# Editing a minibinder against a bacterial NFACT RNA-binding domain-containing protein

The target is a bacterial NFACT RNA-binding domain-containing protein, possibly a single domain of it.

Target sequence: MHLSPDGYQVLVGENAEANDYLLTRVARPNDWWLHVRAGTGAHVIIRTNNQPERVPRRTLEFAAKLAAQNSADRHAHIVEVDYTLRKYVRKPKGAPSGFALYTHEKTLAVRPNAP

Starting binder: SETKKILKELLELFKDKFESEEEFEEAFNDFLEFYYSYGFVDDFDSDDNPKKNVNGKKYNAVGYILLVYEEAFKDNPKIKKKIKKLLERWEKLQ

Predicted structure:
């Protein structure tokens, strides 16, 4: 569990099973969900207290950096990270552990290794 | 449509994860309903459908799913190769 610079709780899945647990048991419909675009990596949840619109860009970038750092793309100079509300994320039946589909996403480009 | 057939073939690679044909068909229909709620029209290749930009190339929902599944199975060469063939088939329709 992490705290953003703005005091938001940020949760990072450590493996495929933890990603499933975060998505299905922990995240609430209006929490932010973040994941690297078209790659393998951690699911990241920002706990929003049902006020996702109040989460500042700095916290979104903090969470996106965590997603990139905990992904297969962690050594890239720039990584694109998608984010959307948990209610727009779905795990299809029969999908591999840690797999999720999502819609209504927006994208941040982050530098996982920059200070 | 041929793109819808490609999506069904992708899900059939995981048919052993389902207890019955009925359960598989329910999963496939749930998959479609998810994308229709996003605004995906019946012509999956329509320019009106949302697209994602990955490494300078645009993917509609089906192309993107194929790309993500191929990466998810990078450690299973037989399944990865089958997904890659589906992706190549999808690309020819674009």

All structures and outcomes here are computed predictions, and none is a laboratory measurement.

## F to P at position 18, D to N at position 30, Y to R at position 64

Once these edits are introduced, the binder is predicted to bind far more weakly, and the parent sequence stays. In that parent, binder F18 rests against target K93 and G94, binder D30 has a backbone hydrogen bond with target R90, and binder Y64 hydrogen-bonds to target Y102 and the A38 backbone. The mutant cannot be placed reliably, so the responsible edit is unknown.

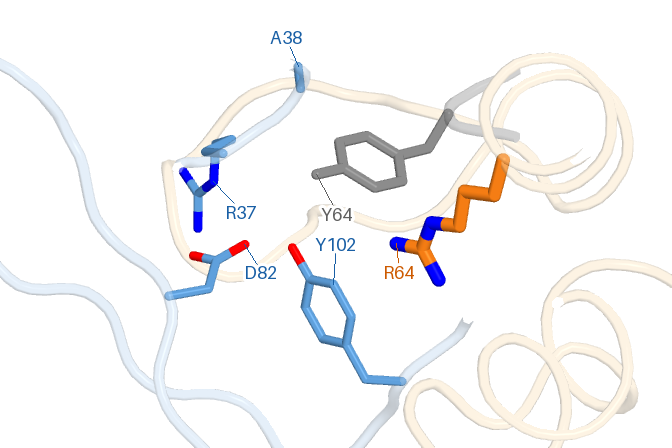
Y to R at position 64, overlaid on the parent pose near target R37, A38, D82 and Y102, with the old side chain gray, the new one orange and target residues blue. Here and below, any dashes link polar atoms that lie close in one sampled model; some don't hold up in repeat predictions, and the text doesn't count them.

## K to R at position 17, V to R at position 68, F to Y at position 73

This mutant is predicted to bind more tightly and becomes the parent sequence. In binder helix 1, R17 hydrogen-bonds to the backbone of target G94, which lysine only grazed. In helix 3, R68 keeps valine's contact with target F99 and adds a hydrogen bond to the A100 backbone, while Y73 still meets target P96. Arginine's long reach to backbone carbonyls may explain the gain, though no edit is isolated.

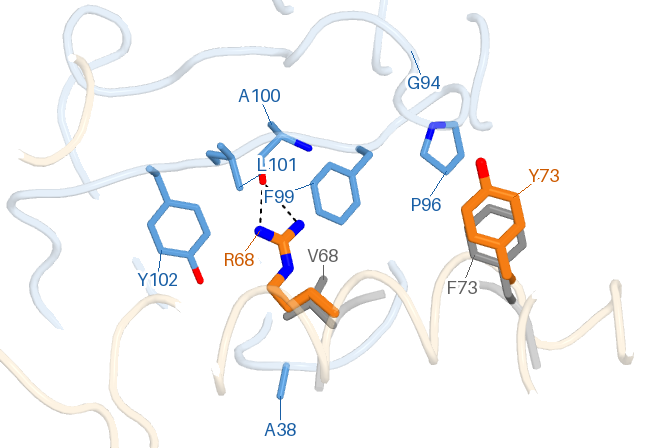
V to R at position 68 and F to Y at position 73, with target P96, F99 and A100.

## E to Y at position 33, Y to K at position 38, E to K at position 71

The predicted result is much worse, and the edits are discarded. In the parent sequence, binder Y38 lies against target Y88, T103 and H104, binder E71 meets target G39 and T40, and binder E33 has no stable partner. The mutant has no dependable pose; losing the ring at position 38 is one possible cause.

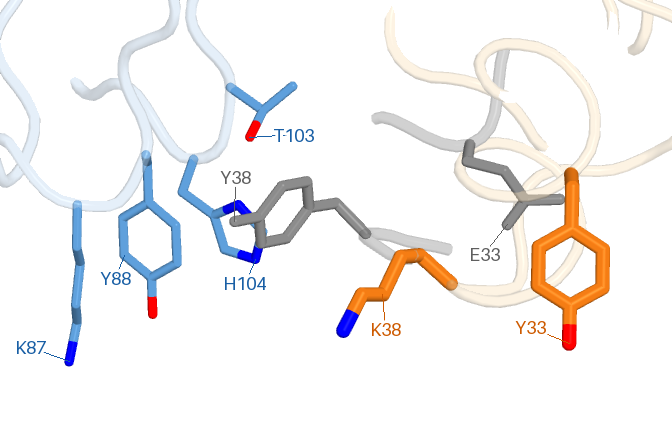
Y to K at position 38 and E to Y at position 33, overlaid on the parent pose near target Y88, T103 and H104.

## F to V at position 40, K to M at position 52, A to P at position 72

With these edits in place, predicted binding falls sharply, so the parent sequence is kept. The mutant's position is unresolved. Methionine cannot form the salt bridges from binder K52, in strand 1, to target D82 and E105, and proline may distort helix 3. Binder F40 had only brushed target T103.

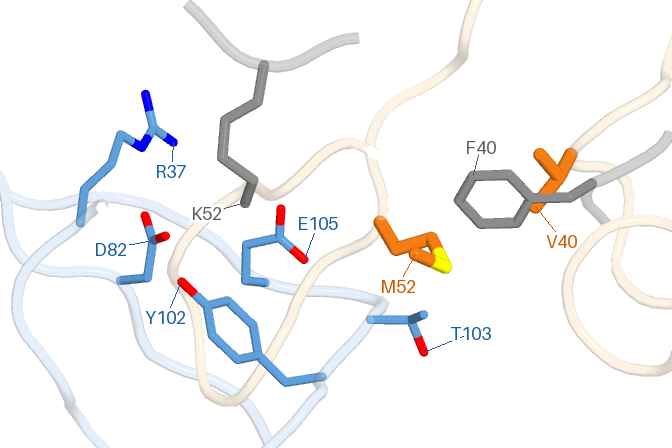
K to M at position 52 and F to V at position 40, overlaid on the parent pose near target D82, T103 and E105.

## F to M at position 24, R to S at position 68, E to R at position 71

Predicted binding is essentially unchanged, and the parent sequence stays. Binder S68 still touches target F99 but loses the hydrogen bond to A100. Binder R71 trades contact with target G39 and T40 for a hydrogen bond to the A38 backbone, which may offset that loss. Position 24 has no steady target contact with either residue.

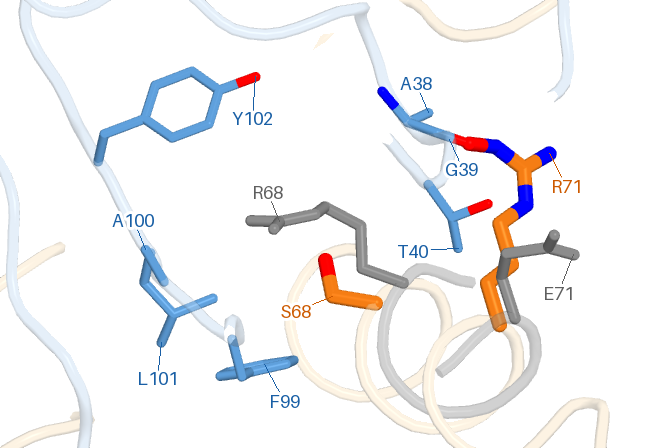
R to S at position 68 and E to R at position 71, with target A38, F99 and A100.

## A to Q at position 27, I to V at position 65, A to E at position 72

Much weaker binding is likely in the prediction, which yields no trustworthy pose, and the mutant is dropped. Binder A27 sits at the edge of target K93, and binder A72 beside target P96 and F99, where larger residues may not fit. Valine could also loosen the contact between binder I65 and target L101.

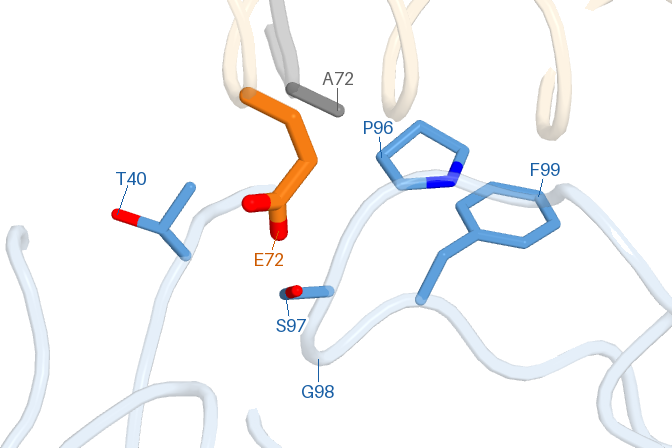
A to E at position 72, with target P96 and F99.

## F to N at position 34, E to Y at position 71

Once these edits are made, modelled binding becomes far weaker, and the parent sequence is retained. Binder F34, in helix 2, covers target Y88, R90, L101, Y102 and T103, a patch that small, polar asparagine probably cannot fill. With the mutant's placement uncertain, tyrosine near target G39 and T40 may also contribute.

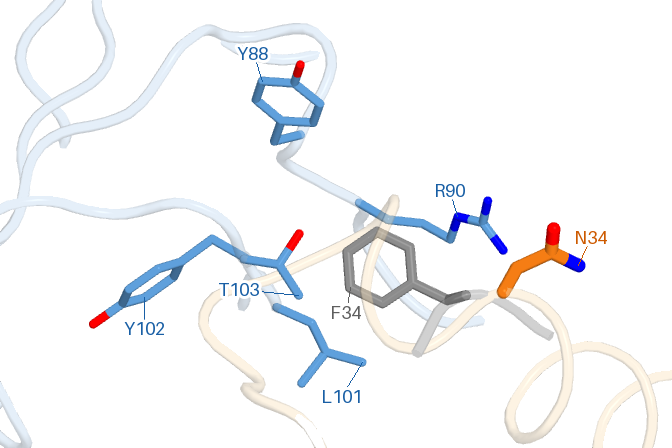
F to N at position 34, overlaid on the parent pose near target Y88, R90, L101, Y102 and T103.

## L to V at position 67, E to G at position 71

This mutant is expected to bind much less tightly and is set aside. The parent's contacts explain little: binder L67 only skims target A38, and binder E71 leans on target G39 and T40. Both replacements are poorer helix formers, so a less stable helix 3 may explain why no clear pose emerges.

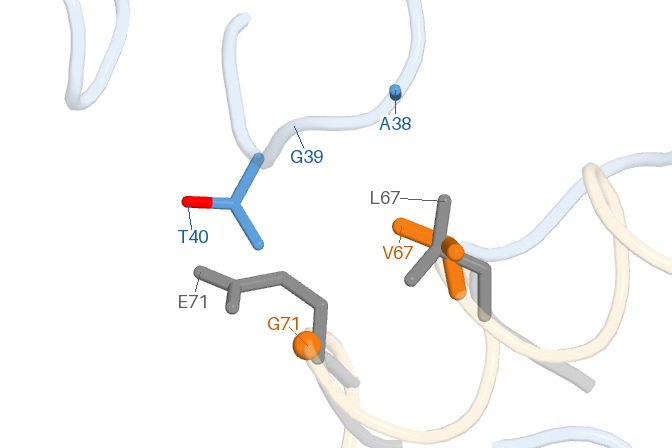
E to G at position 71 and L to V at position 67, with target A38, G39 and T40.

## F to M at position 31, N to Q at position 53, K to S at position 74

The predicted effect is about neutral, leaving the parent sequence in place. Binder M31 keeps phenylalanine's contact with target P92 but not L101, and binder S74 loses a marginal contact with target T40. Binder Q53 preserves the backbone hydrogen bond with target R37. A ring at position 31 appears dispensable.

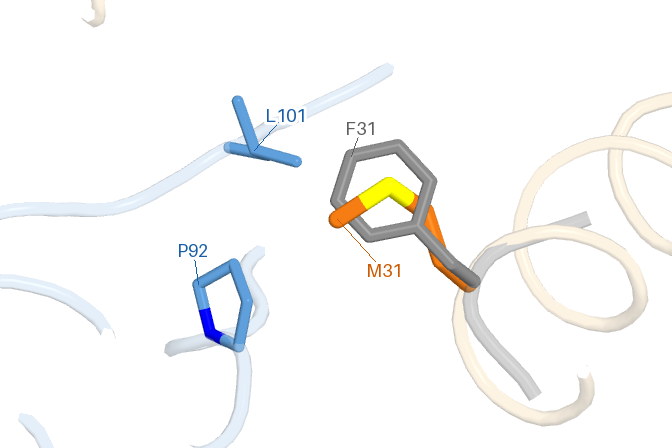
F to M at position 31, with target P92 and L101.

## F to L at position 31, E to K at position 71

With this pair in place, predicted binding rises greatly, and the mutant becomes the parent sequence. Binder L31 retains target P92 and releases L101. Binder K71 leaves target G39 and T40 to hydrogen-bond with the A38 backbone, as a carbonyl suits a donor better than a carboxylate. Binder E26 and A27 also settle against target K93. Similar contacts appeared in the neutral mutant carrying R71, so they do not fully explain the gain.

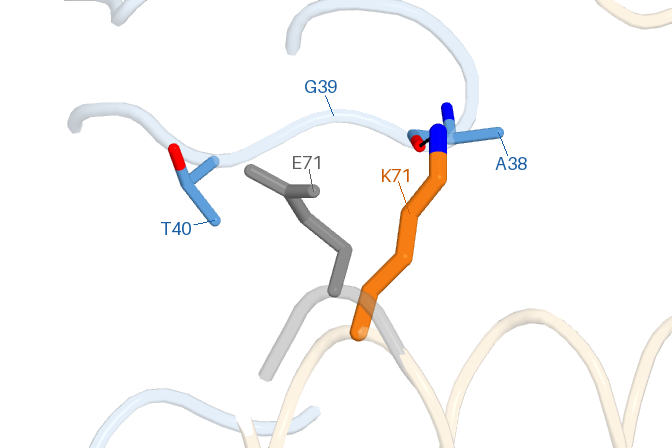
E to K at position 71, with target A38, G39 and T40.

## F to L at position 24, Y to K at position 38

The predicted change is a large decrease in binding, and the edits are not kept. Binder Y38 only brushes target T103 in this parent, whereas K38 touches target Y102 and forms salt bridges with D82 and E105. The pose shifts, however, and binder E26 and A27 leave target K93. Position 24 still lacks a stable target partner.

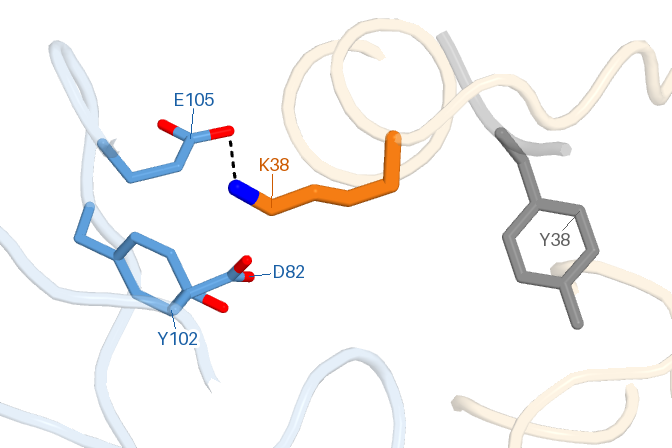
Y to K at position 38, with the old binder overlaid on the new pose near target D82, Y102 and E105.

## E to Y at position 33, Y to K at position 38

The prediction again points to much weaker binding, so the parent sequence stays. Binder Y33 replaces a salt bridge to target R90 with simple contact, and binder K38 pairs with target E105. Every mutant carrying K38 has fared badly, suggesting that its salt bridges do not make up for the tyrosine.

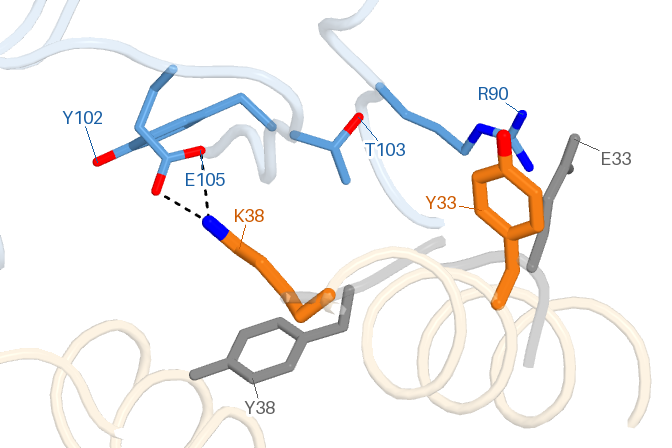
E to Y at position 33 and Y to K at position 38, with target R90, T103 and E105.

## E to Y at position 33, F to W at position 34, Y to K at position 36

Once these edits are introduced, the binder is predicted to bind more tightly, and this mutant becomes the parent sequence. Binder F34 touched target L101 and T103 in the preceding parent; W34 also reaches R90 and Y102. The broader ring is the likeliest source of the gain, though it is not tested alone. Binder Y33 gives up the salt bridge to target R90, and position 36 remains without steady contact. Binder E23 gains a salt bridge to target K93.

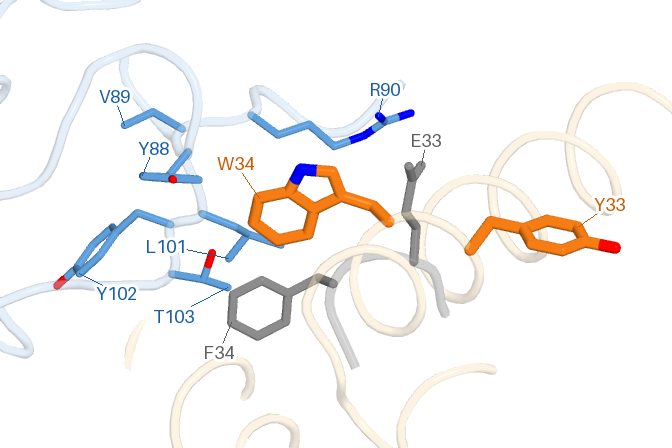
F to W at position 34 and E to Y at position 33, with the old binder overlaid on the new pose near target R90, L101, Y102 and T103.

## D to S at position 30, K to E at position 52, R to E at position 68

This mutant is expected to bind far less tightly, lacks a settled pose and is discarded. Binder E52 would put a negative charge beside target D82 and E105, and binder E68 cannot donate arginine's hydrogen bond to the target A100 backbone. Binder D30 had little contact with target R90 to lose.

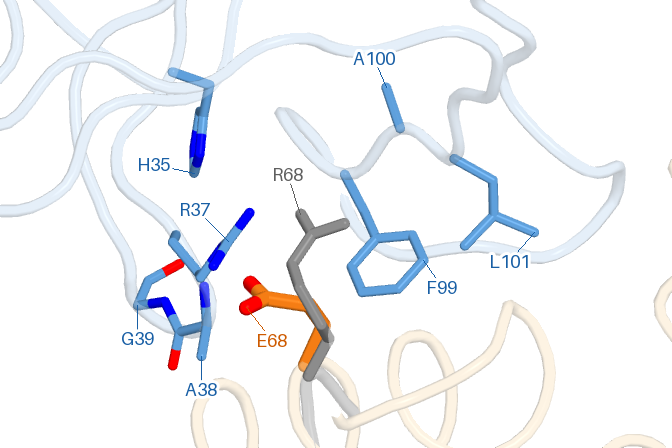
R to E at position 68, overlaid on the parent pose near target A38, F99 and A100.

## W to Q at position 34, R to Y at position 68, A to D at position 72

The computed outcome is much worse, with no reliable placement, and the parent sequence stands. Glutamine removes the binder's ring from the target patch around L101 and Y102. Tyrosine replaces the binder arginine that bonds to target A100, and aspartate brings charge to the nonpolar contact with target F99. Any of these could be responsible.

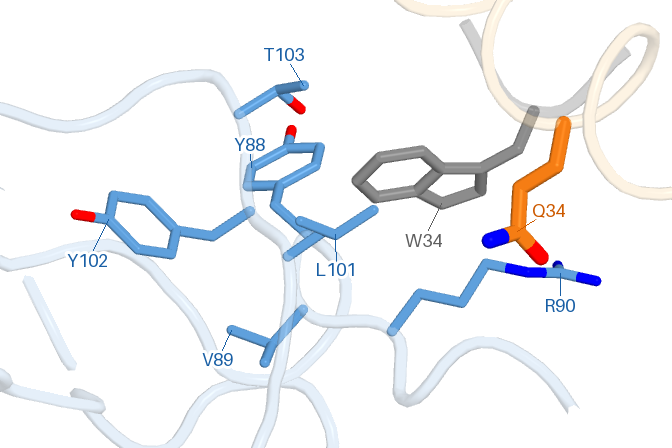
W to Q at position 34, overlaid on the parent pose near target R90, L101, Y102 and T103.

## E to N at position 23, A to S at position 27, Y to N at position 69

With these edits, modelled binding drops steeply, and they are not carried forward. Binder E23 and A27 flank target K93, and asparagine cannot keep the salt bridge. Binder Y69 covers target P96 and F99, rings that probably prefer an aromatic partner. The mutant's pose is too uncertain to separate these effects.

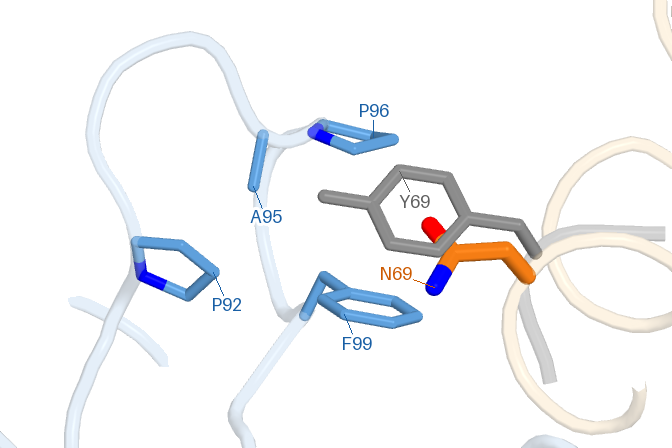
Y to N at position 69, overlaid on the parent pose near target P96 and F99.

## A to R at position 27, K to E at position 52, R to M at position 68

Predicted binding decreases greatly, and the parent sequence is kept. No credible pose is found. Binder R27 would face the like charge of target K93, as binder E52 would face target D82 and E105. Methionine at position 68 also lacks a side-chain donor for target A100.

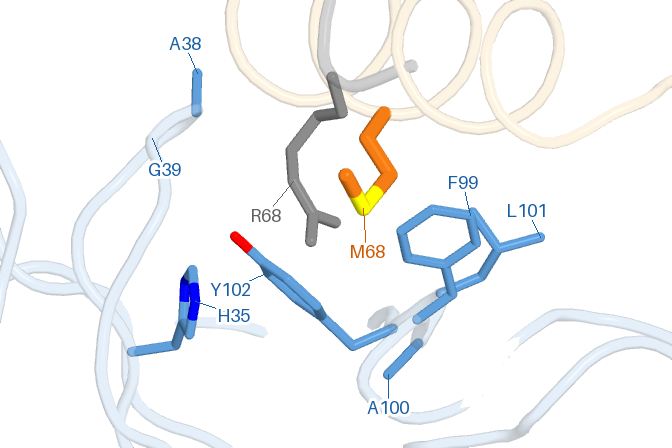
R to M at position 68, with target A38, F99 and A100.

## K to G at position 52, R to E at position 68, K to Y at position 71

Far weaker binding is again predicted, with the pose undetermined, and the mutant is dropped. The edits remove the basic binder side chains that engage target D82 and E105, the A100 backbone and the A38 backbone, respectively. Their combined loss plausibly leaves this side of the interface poorly anchored.

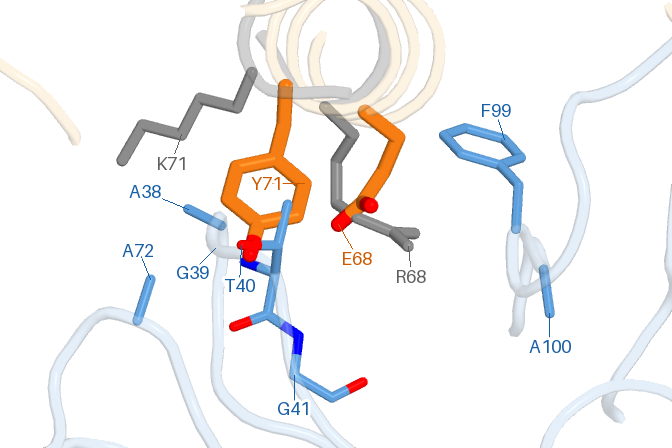
R to E at position 68 and K to Y at position 71, overlaid on the parent pose near target A38, F99 and A100.

## E to V at position 23, F to I at position 40, A to I at position 72

Once these edits are made, predicted binding becomes much weaker, and the parent sequence remains. Valine removes the salt bridge to target K93, isoleucine replaces the binder loop's ring against target T103, and binder I72 may crowd target F99. The mutant cannot be positioned with confidence, so these causes are inferences.

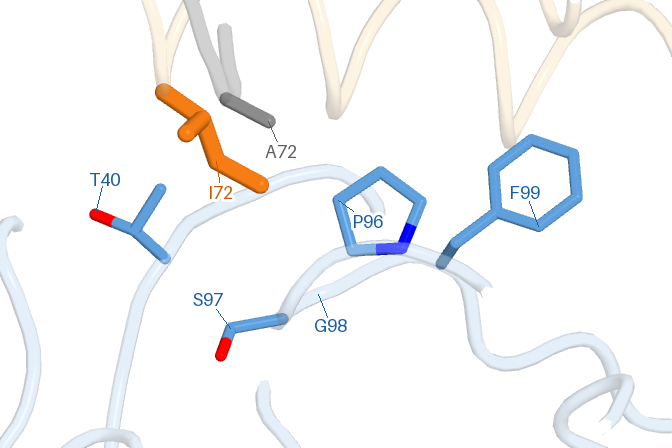
A to I at position 72, with target P96 and F99.

## The final design and what the predictions favor

The best design is the last parent sequence, which carries R17, L31, Y33, W34, K36, R68, K71 and Y73. It has a confidently modelled interface and is predicted to bind far better than the starting binder.

Final binder: SETKKILKELLELFKDRFESEEEFEEAFNDLLYWYKSYGFVDDFDSDDNPKKNVNGKKYNAVGYILLRYEKAYKDNPKIKKKIKKLLERWEKLQ

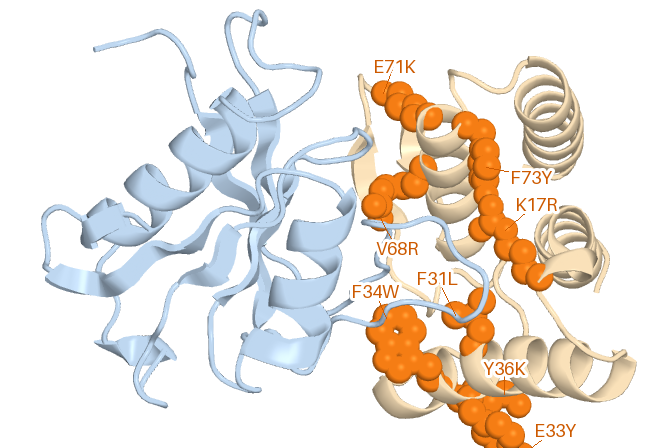
The whole final complex, with the target pale blue, the binder pale orange and side chains that differ from the start as orange spheres.

The predictions favor aromatic binder residues on the target's loops: a large ring at position 34 over R90 and L101 to T103, and tyrosines at 38 by Y88 and H104, at 64 by A38 and Y102, and at 69 and 73 by P96. Leucine suffices at binder position 31.

They also favor long, basic hydrogen-bond donors at binder positions 17, 68 and 71, facing the backbone of target G94, A100 and A38, although a mutant with S68 holds level. Binder K52 suits target D82 and E105, and binder E23 suits target K93.

The predictions disfavor replacing K52, putting lysine at 38 or a polar amide at 34, placing acids at 68, and enlarging the alanines at 27 and 72. Because every mutant combines edits, these preferences are inferred from recurring patterns and the modelled contacts.